Mutating a nanobody against a DUF2158 protein

The target was a DUF2158 domain-containing protein from Paracoccaceae.

Target sequence: MKVELGSVVYLKSGGPLMTVEELGEHADARCAWFVDLAVQREWFALAALQPQDPPKAGVASPAKKVVK

Starting nanobody sequence: QVQLVESGGGSVQAGGSLRLSCAASGSVSSLFAMGWFRQAPGKEREGVAALIIIAGPPYYANSVKGRFTVSLDNAKNTVYLQMNSLKPEDTALYYCAALRPGEGGSSSGGEWDYWGQGTQVTVSA

This is the structural model for those sequences.
Amino acid sequence: MKVELGSVVYLKSGGPLMTVEELGEHADARCAWFVDLAVQREWFALAALQPQDPPKAGVASPAKKVVK
Amino acid sequence: QVQLVESGGGSVQAGGSLRLSCAASGSVSSLFAMGWFRQAPGKEREGVAALIIIAGPPYYANSVKGRFTVSLDNAKNTVYLQMNSLKPEDTALYYCAALRPGEGGSSSGGEWDYWGQGTQVTVSA
């Protein structure tokens, strides 16, 4: 599984789903999410992140599928 | 420099539906998220819904989950708020907001960067 810009991820230790906003130069990524519609941003080591699997059977990406 | 223009507000009876639109113009290619806020008279502005443009789950205030749906048309740079099963307590001035990508560094639970002027939604009993 690969973490790239726009990947939906969560911490291996648990936590909310986040979106990768920026990939860093030191095997890290800045991830963004919302709490009460206030944006939260933090840098995490890539090793600490678990990508949410892309949809395989019958599961669509949450945000992109609300269009039309 | 981004301009946001809301439309679709109006009056409706309880149980009805409305769809709000927010068209973004200007330097829109760099936006990270778009969302909806509302403010009722005498109350503080509260978040309603948000969507990260590239990917991610939609986000909703608990009071609107299951009734409101946020969606995006990238080709038109327009975000929508479909409001169903409307209640009088949904009466408010609804604002569109947009958020730029962050600069590096730590947490920045900050304000949204761009705001529209608002569109009124009035729900009568």

However plausible they seem, the structures and binding effects described here were all predicted, not measured.

The first trial made S107→R and S108→E in the binder's CDR3 (numbering runs sequentially along each chain). S107 had shared a backbone hydrogen bond with target R41, while S108 had only grazed target V39. The pair was predicted to be neutral, so the starting design remained the current lead. The pose shifted, R107 formed a salt bridge with target E42, and E108 made a backbone bond to target R41. Binder G109 lost its bond to target V39, which may have offset the gains.

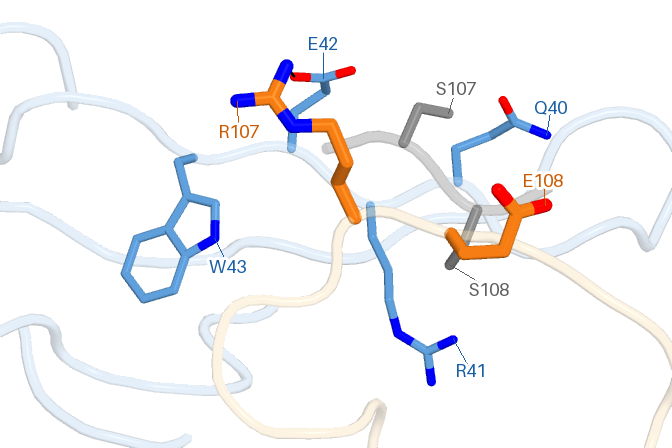
S107→R and S108→E beside target Q40, R41, E42 and W43, with old side chains gray, new ones orange and target residues blue. Throughout, dashed lines are the polar contacts of just the one model drawn; a bond that most other predictions lack is treated as absent in the text.

Next came I54→M, P58→F and Y59→L in CDR2. I54 had rested against target G6, P58 had brushed target P62 and A63, and Y59 had packed against target F34. Predicted affinity fell. The variant could not be placed reliably on the target, so the loss of aromatic packing was only one possible cause.

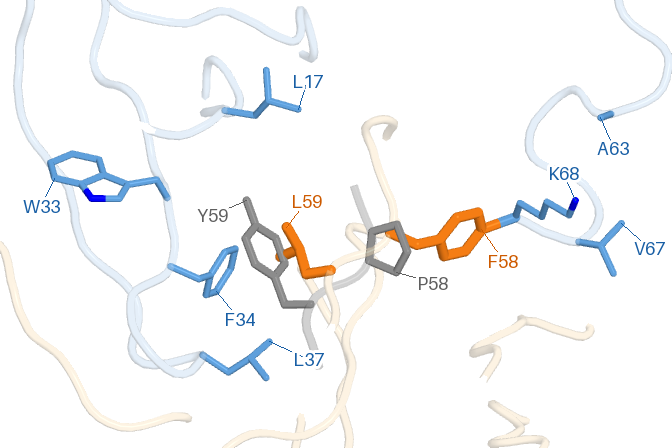
Y59→L and P58→F near target L17, W33, F34 and A63.

Trial 3 introduced R100→E and W112→E in CDR3, where R100 had made a backbone bond to target R41 and W112 had leaned on target F34. The modelled interface deteriorated, with no dependable pose. Glutamate probably made a poor partner for that nonpolar phenyl ring, though either mutation could have been responsible.

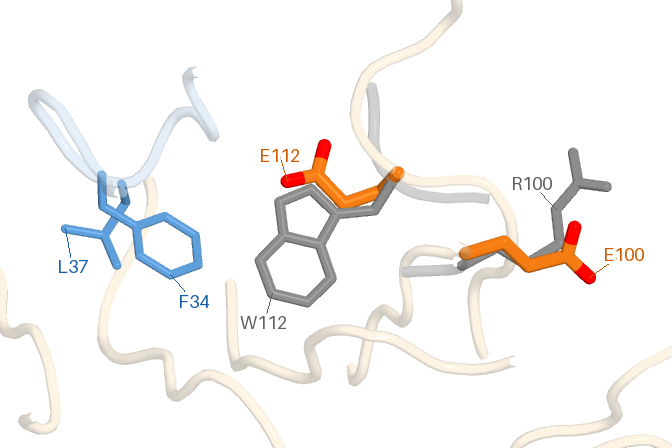
R100→E and W112→E, shown with target F34 and L37.

I54→T and P58→S put small polar side chains into CDR2, replacing the isoleucine against target G6 and the proline near target P62 and A63. This was expected to reduce affinity. No clear binding geometry emerged, but less nonpolar surface or a floppier loop might have contributed.

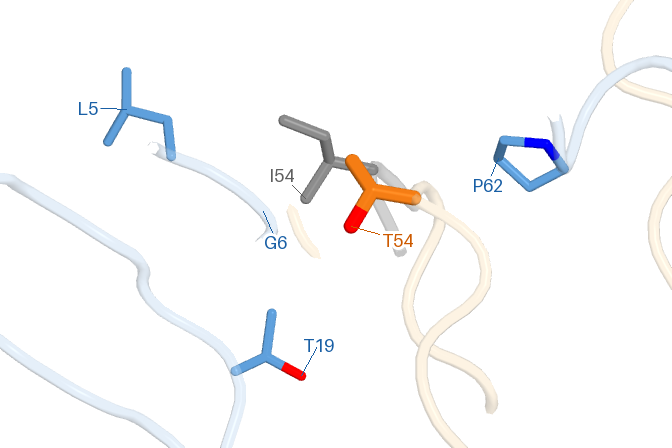
I54→T beside target L5, G6, T19 and P62.

Trial 5 combined P58→W in CDR2 with L99→I and G105→M in CDR3. L99 had packed against target F34 and V39. The others had made only glancing contact, P58 with target P62 and A63, and G105 with target R30 and W43. Predicted affinity fell sharply, and the pose became uncertain. Added bulk or altered branching may have spoiled the fit.

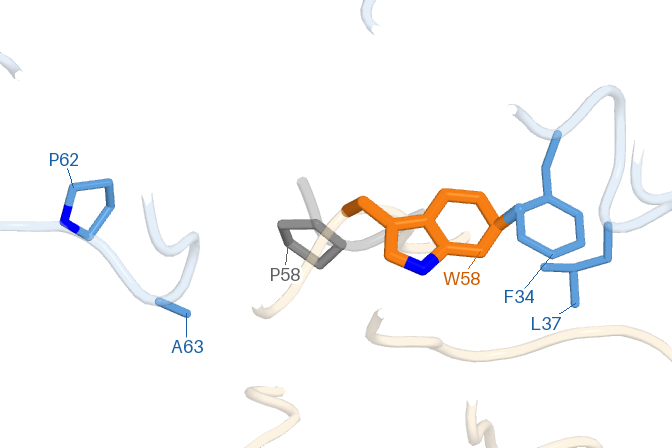
P58→W with target F34, L37, P62 and A63.

The next variant carried A50→I, P57→S, Y59→M and G110→P. Binder A50 and Y59 had both met target F34, P57 had covered target L17, and G110 had lacked a steady partner. It was expected to be a weaker binder. Without a trustworthy pose, disturbed packing around target F34 was a reasonable guess at best.

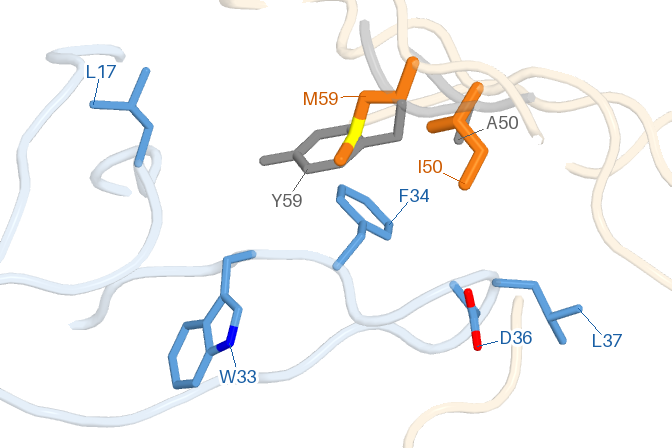
Y59→M and A50→I near target L17, W33, F34 and L37.

Trial 7 made A50→L, P101→D, G104→L and S107→G. A50 had touched target F34, and S107 had bonded to the backbone of target R41. P101 had lain lightly against target E21 and R41, and G104 against target E22, R30 and W43. The set was predicted to be deleterious, and its contacts could not be established. Crowding at binder position 50 or repulsion between D101 and target E21 were both conceivable.

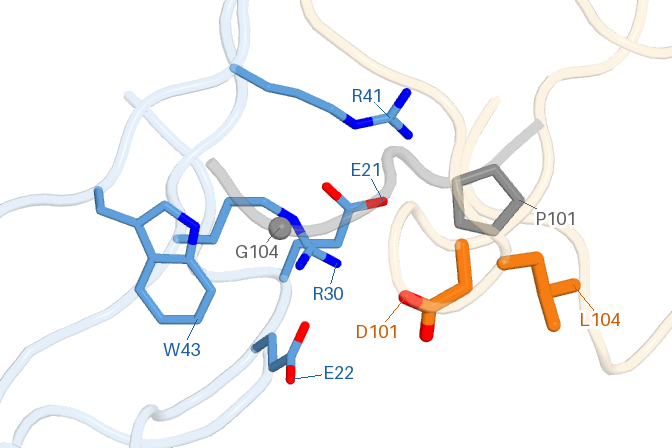
P101→D and G104→L among target E21, E22, R30, R41 and W43.

G56→L, Y59→Q, S108→L and G109→F followed. G56 had skimmed target V8, T19 and A63, and Y59 had packed against target F34. S108 had grazed target V39, whose backbone had bonded to that of binder G109. The modelled interface deteriorated badly, leaving no reliable pose. Replacing glycines with large residues may have distorted the loops, and the tyrosine ring was again missing.

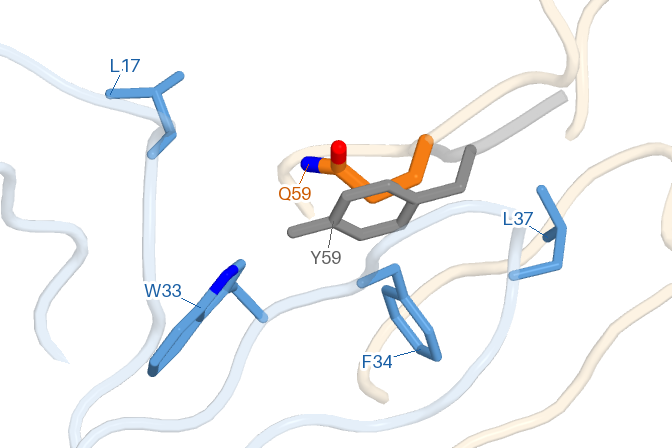
Y59→Q beside target L17, W33, F34 and L37.

Trial 9 made S108→G and G109→R, changing the serine that had grazed target V39 and the glycine bonded to its backbone. Predicted affinity rose, and this variant became the current lead. G108 now paired backbone to backbone with target R41, and binder G110 did the same with target V39. R109 lay against target A38 and Q40, while binder S106 gained a backbone bond to target R30. Moving the glycine plausibly let CDR3 align better along the target strand, although the mutations were not tested separately.

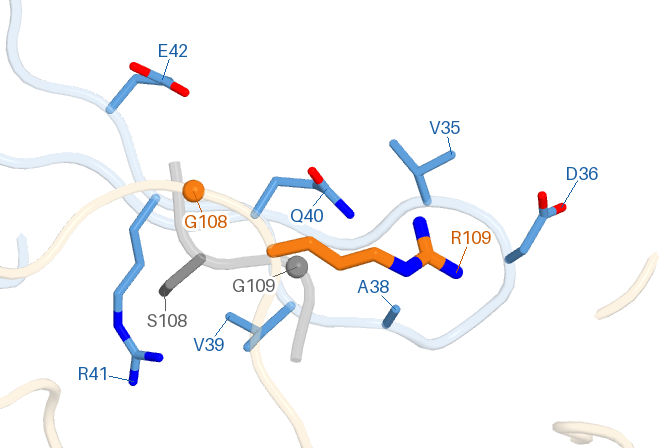
G109→R and S108→G alongside target A38, V39, Q40 and R41.

On that background came E103→V and W112→F. E103 had scarcely reached target R30, whereas W112 had packed against target F34 and hydrogen bonded to the backbone of target L37. Predicted affinity was essentially unchanged, and neither mutation was kept. V103 gained a backbone bond to target R30. F112 still met target F34 but lacked the indole NH needed for hydrogen bonding, and binder L99 slipped off F34. Gains and losses may have balanced.

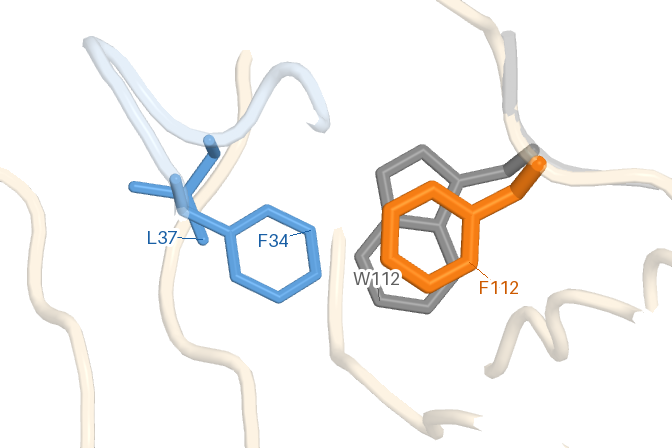
W112→F next to target F34 and L37.

Trial 11 tried G102→Y and G108→S. These glycines had bonded through their backbones, G102 to target E21 and R30, and G108 to target R41. The mutations were expected to reduce affinity. Y102 kept the bond to E21 and packed against R30 and R41, but S108 made only faint contact, and binder G105 and S106 lost their bonds to target W43 and R30. The extra packing apparently failed to compensate for a less well seated loop.

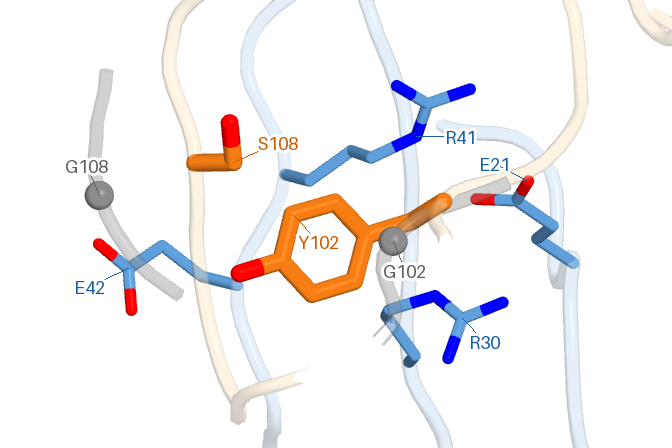
G102→Y and G108→S with target E21, R30, R41 and E42.

Y59→R and S106→L came next. In the current lead, Y59 had packed against target F34 and L37 and bonded to the backbone of target D36, while S106 had made its backbone bond to target R30. The result was expected to be a much weaker binder. L106 preserved its bond, but R59 retained only the F34 contact, and binder L99 lost hold of F34. That pattern suggested the tyrosine was the costlier loss.

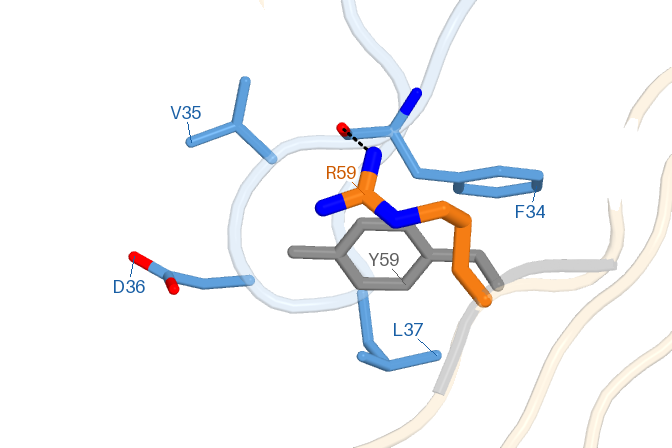
Y59→R near target F34, V35, D36 and L37.

Trial 13 made G56→D, R100→G, P101→Q and G102→L. G56 had sat loosely by target V8 and T19, and P101 by target E21 and R41. Backbone bonds had linked R100 to target R41, and G102 to target E21 and R30. The combination was predicted to be strongly deleterious. No convincing pose was found, perhaps because rewriting consecutive CDR3 residues changed the shape that presented those bonds.

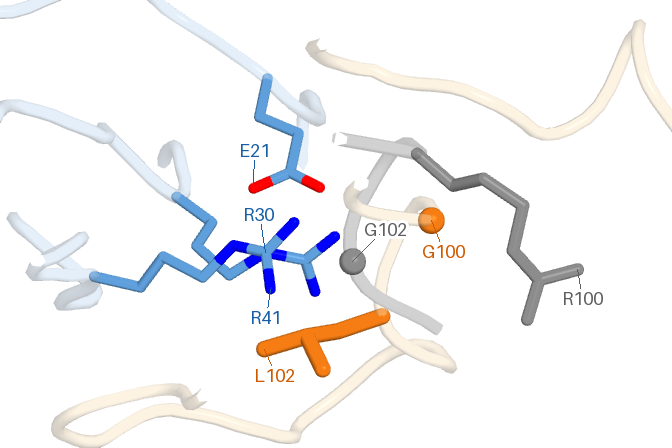
G102→L and R100→G beside target E21, R30 and R41.

A33→L in the binder's CDR1 was then joined with G105→Y and R109→N. A33 had touched target F34, G105 had made a backbone bond to target W43, and R109 had lain along target A38 and Q40. Predicted affinity fell steeply. The new contacts were unresolved, though leucine and tyrosine may have needed more room than these sites offered.

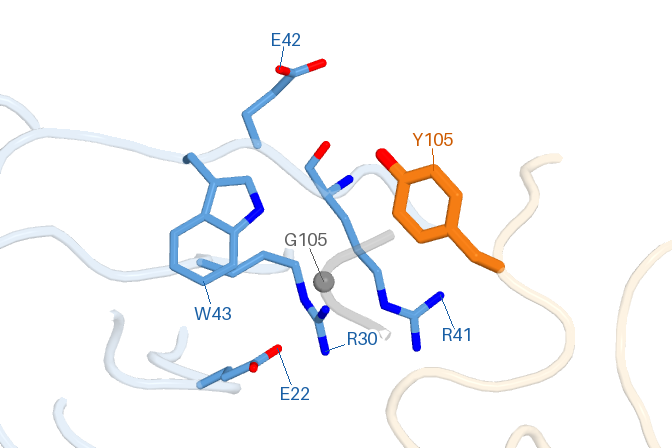
G105→Y, with the variant overlaid on the earlier design's pose, near target E22, R30 and W43.

Trial 15 combined A55→S, P101→K, G108→S and W112→F. A55 and G108 had made backbone bonds to target T19 and R41 respectively, P101 had brushed target E21 and R41, and W112 had engaged target F34 and L37. The modelled interface deteriorated. S55 added contact with target G6, K101 stayed peripheral, and S108 kept its bond this time. However, F112 lost the bond to target L37, binder L99 left target F34, and binder R109 left target A38. Those losses may have added up, but no single mutation could be blamed.

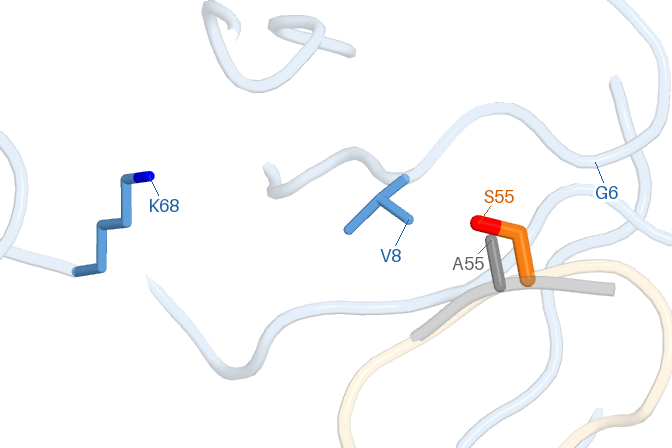
A55→S with target G6, V8 and K68.

Another variant carried A55→S, P57→L and R100→K. A55 and R100 had made backbone bonds to target T19 and R41 respectively, and P57 had rested on target L17. This set was expected to enhance affinity and was adopted as the current lead. S55 hydrogen bonded to and packed against T19, L57 spread across target V8, L17 and M18, and K100 kept the bond to R41. CDR3 also gained bonds to target E22 and R30. Fuller coverage of the hydrophobic patch by leucine was a likely contributor, though it was not isolated.

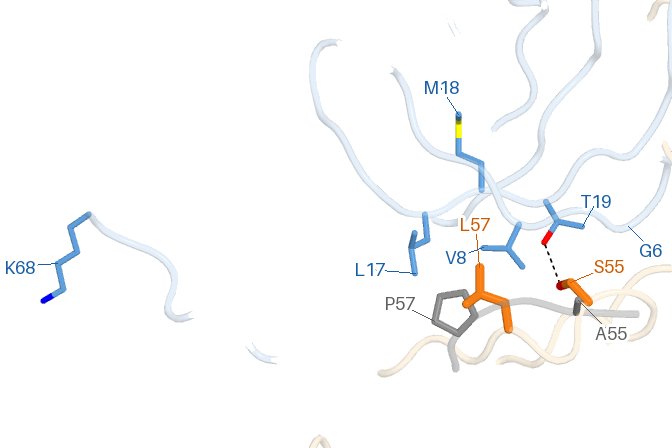
A55→S and P57→L beside target V8, L17, M18 and T19.

Trial 17 made P101→K and G105→A. P101 had only skirted target E21 and R41, while G105 had made backbone bonds to target E22 and W43. The change was predicted to be neutral and was not carried forward. K101 remained marginal, and A105 lost the glycine's bonds. Target R30 bonded to binder G104 in place of E103 and S106, and binder A33 gained contact with target F34, so rearrangement may have compensated.

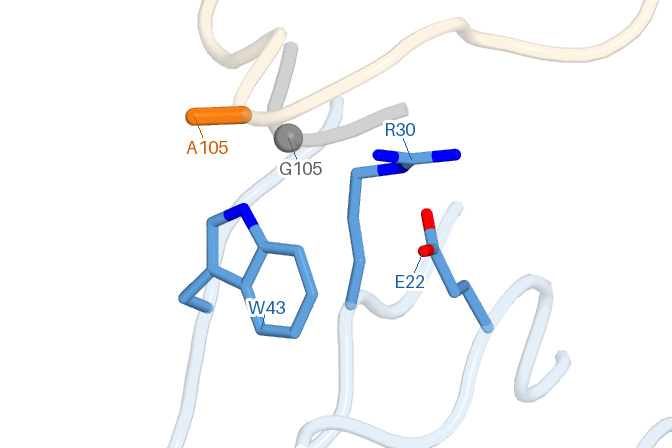
G105→A near target E22, R30 and W43.

Y59→L, E103→R and G105→T were tried together. By now, Y59 had been packing against target W33 and F34 and bonding to the backbone of target L17. Backbone bonds had tied E103 to target R30, and G105 to target E22 and W43. The modelled interface deteriorated markedly. L59 touched target F34 and L37, but all the mutated positions lost their hydrogen bonds. Leucine lacked the tyrosine hydroxyl, arginine may have been repelled by target R30, and branched threonine may have strained the loop.

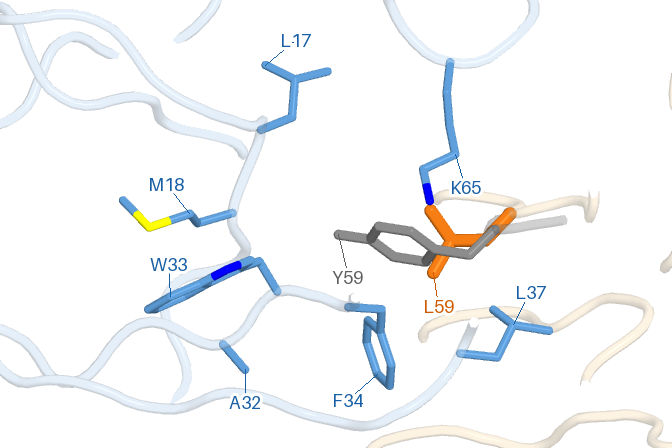
Y59→L among target L17, M18, W33, F34 and L37.

Trial 19 made I52→V, P101→K, G102→A and S106→G. I52 had packed against target T19 and F34, and P101 had grazed target E21 and R41. G102 had bonded to target E21 and R30, and S106 had held R30 through both backbone and side chain. The modelled interface improved, making this the current lead. A102 kept the backbone bonds and added packing against target R41. V52 touched only T19, K101 remained peripheral, and G106 kept just the backbone bond. The alanine methyl may have filled a small gap, but several contacts were lost, and the contacts alone did not fully explain the gain.

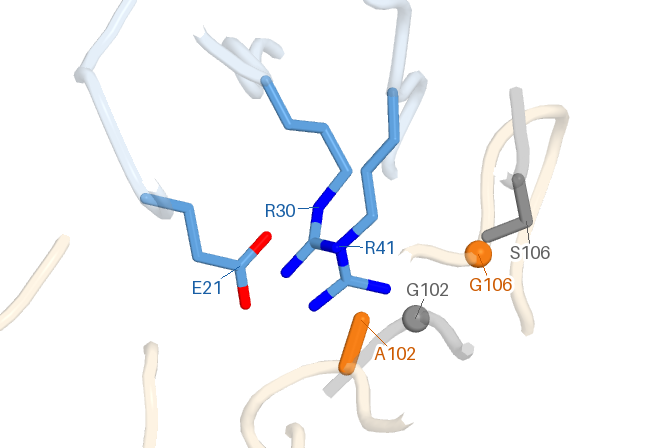
G102→A and S106→G with target E21, R30 and R41.

That variant was the best overall and was expected to be a much stronger binder than the starting design, with a confidently modelled interface. It carried I52→V, A55→S, P57→L, R100→K, P101→K, G102→A, S106→G, S108→G and G109→R.

Final sequence: QVQLVESGGGSVQAGGSLRLSCAASGSVSSLFAMGWFRQAPGKEREGVAALVIISGLPYYANSVKGRFTVSLDNAKNTVYLQMNSLKPEDTALYYCAALKKAEGGGSGRGEWDYWGQGTQVTVSA

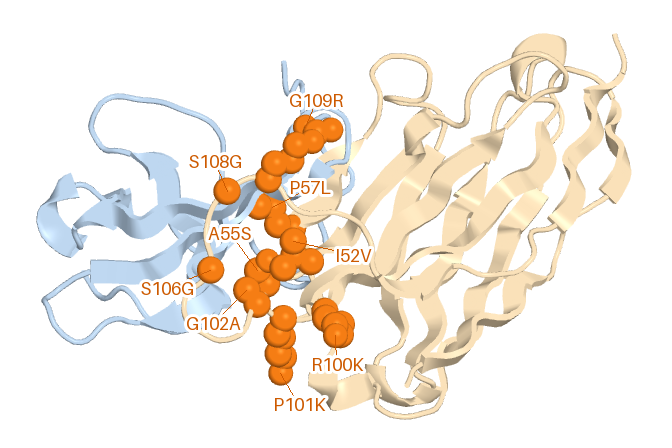
The final complex, with the target pale blue, the binder pale orange and side chains that differ from the start as orange spheres.

The predictions favored a binder that surrounded target F34 with small residues at A33 and A50 and larger hydrophobic ones at Y59, L99 and W112. Tyrosine and tryptophan offered both a ring for packing and a hydrogen bond to the target backbone. Nearby, the favored CDR2 placed nonpolar I54 against target L5 and G6, V52 and hydrogen-bonding S55 against target T19, and L57 over target V8, L17 and M18.

In CDR3, the predictions mainly favored side chains that let the backbone do the bonding. Binder G108 and G110 paired with target R41 and V39, with R109 lying against target Q40, while small A102, G105 and G106 reached target E21, R30 and W43. Position 100 fared best with arginine or lysine.

The predictions argued against replacing binder Y59, enlarging A33 or A50, restoring serine at 108, putting a negative charge at 112, or going beyond alanine in size at 102 or 105. Every variant with such a change had lower predicted affinity, although each carried other mutations too, so these were patterns across trials and not isolated effects.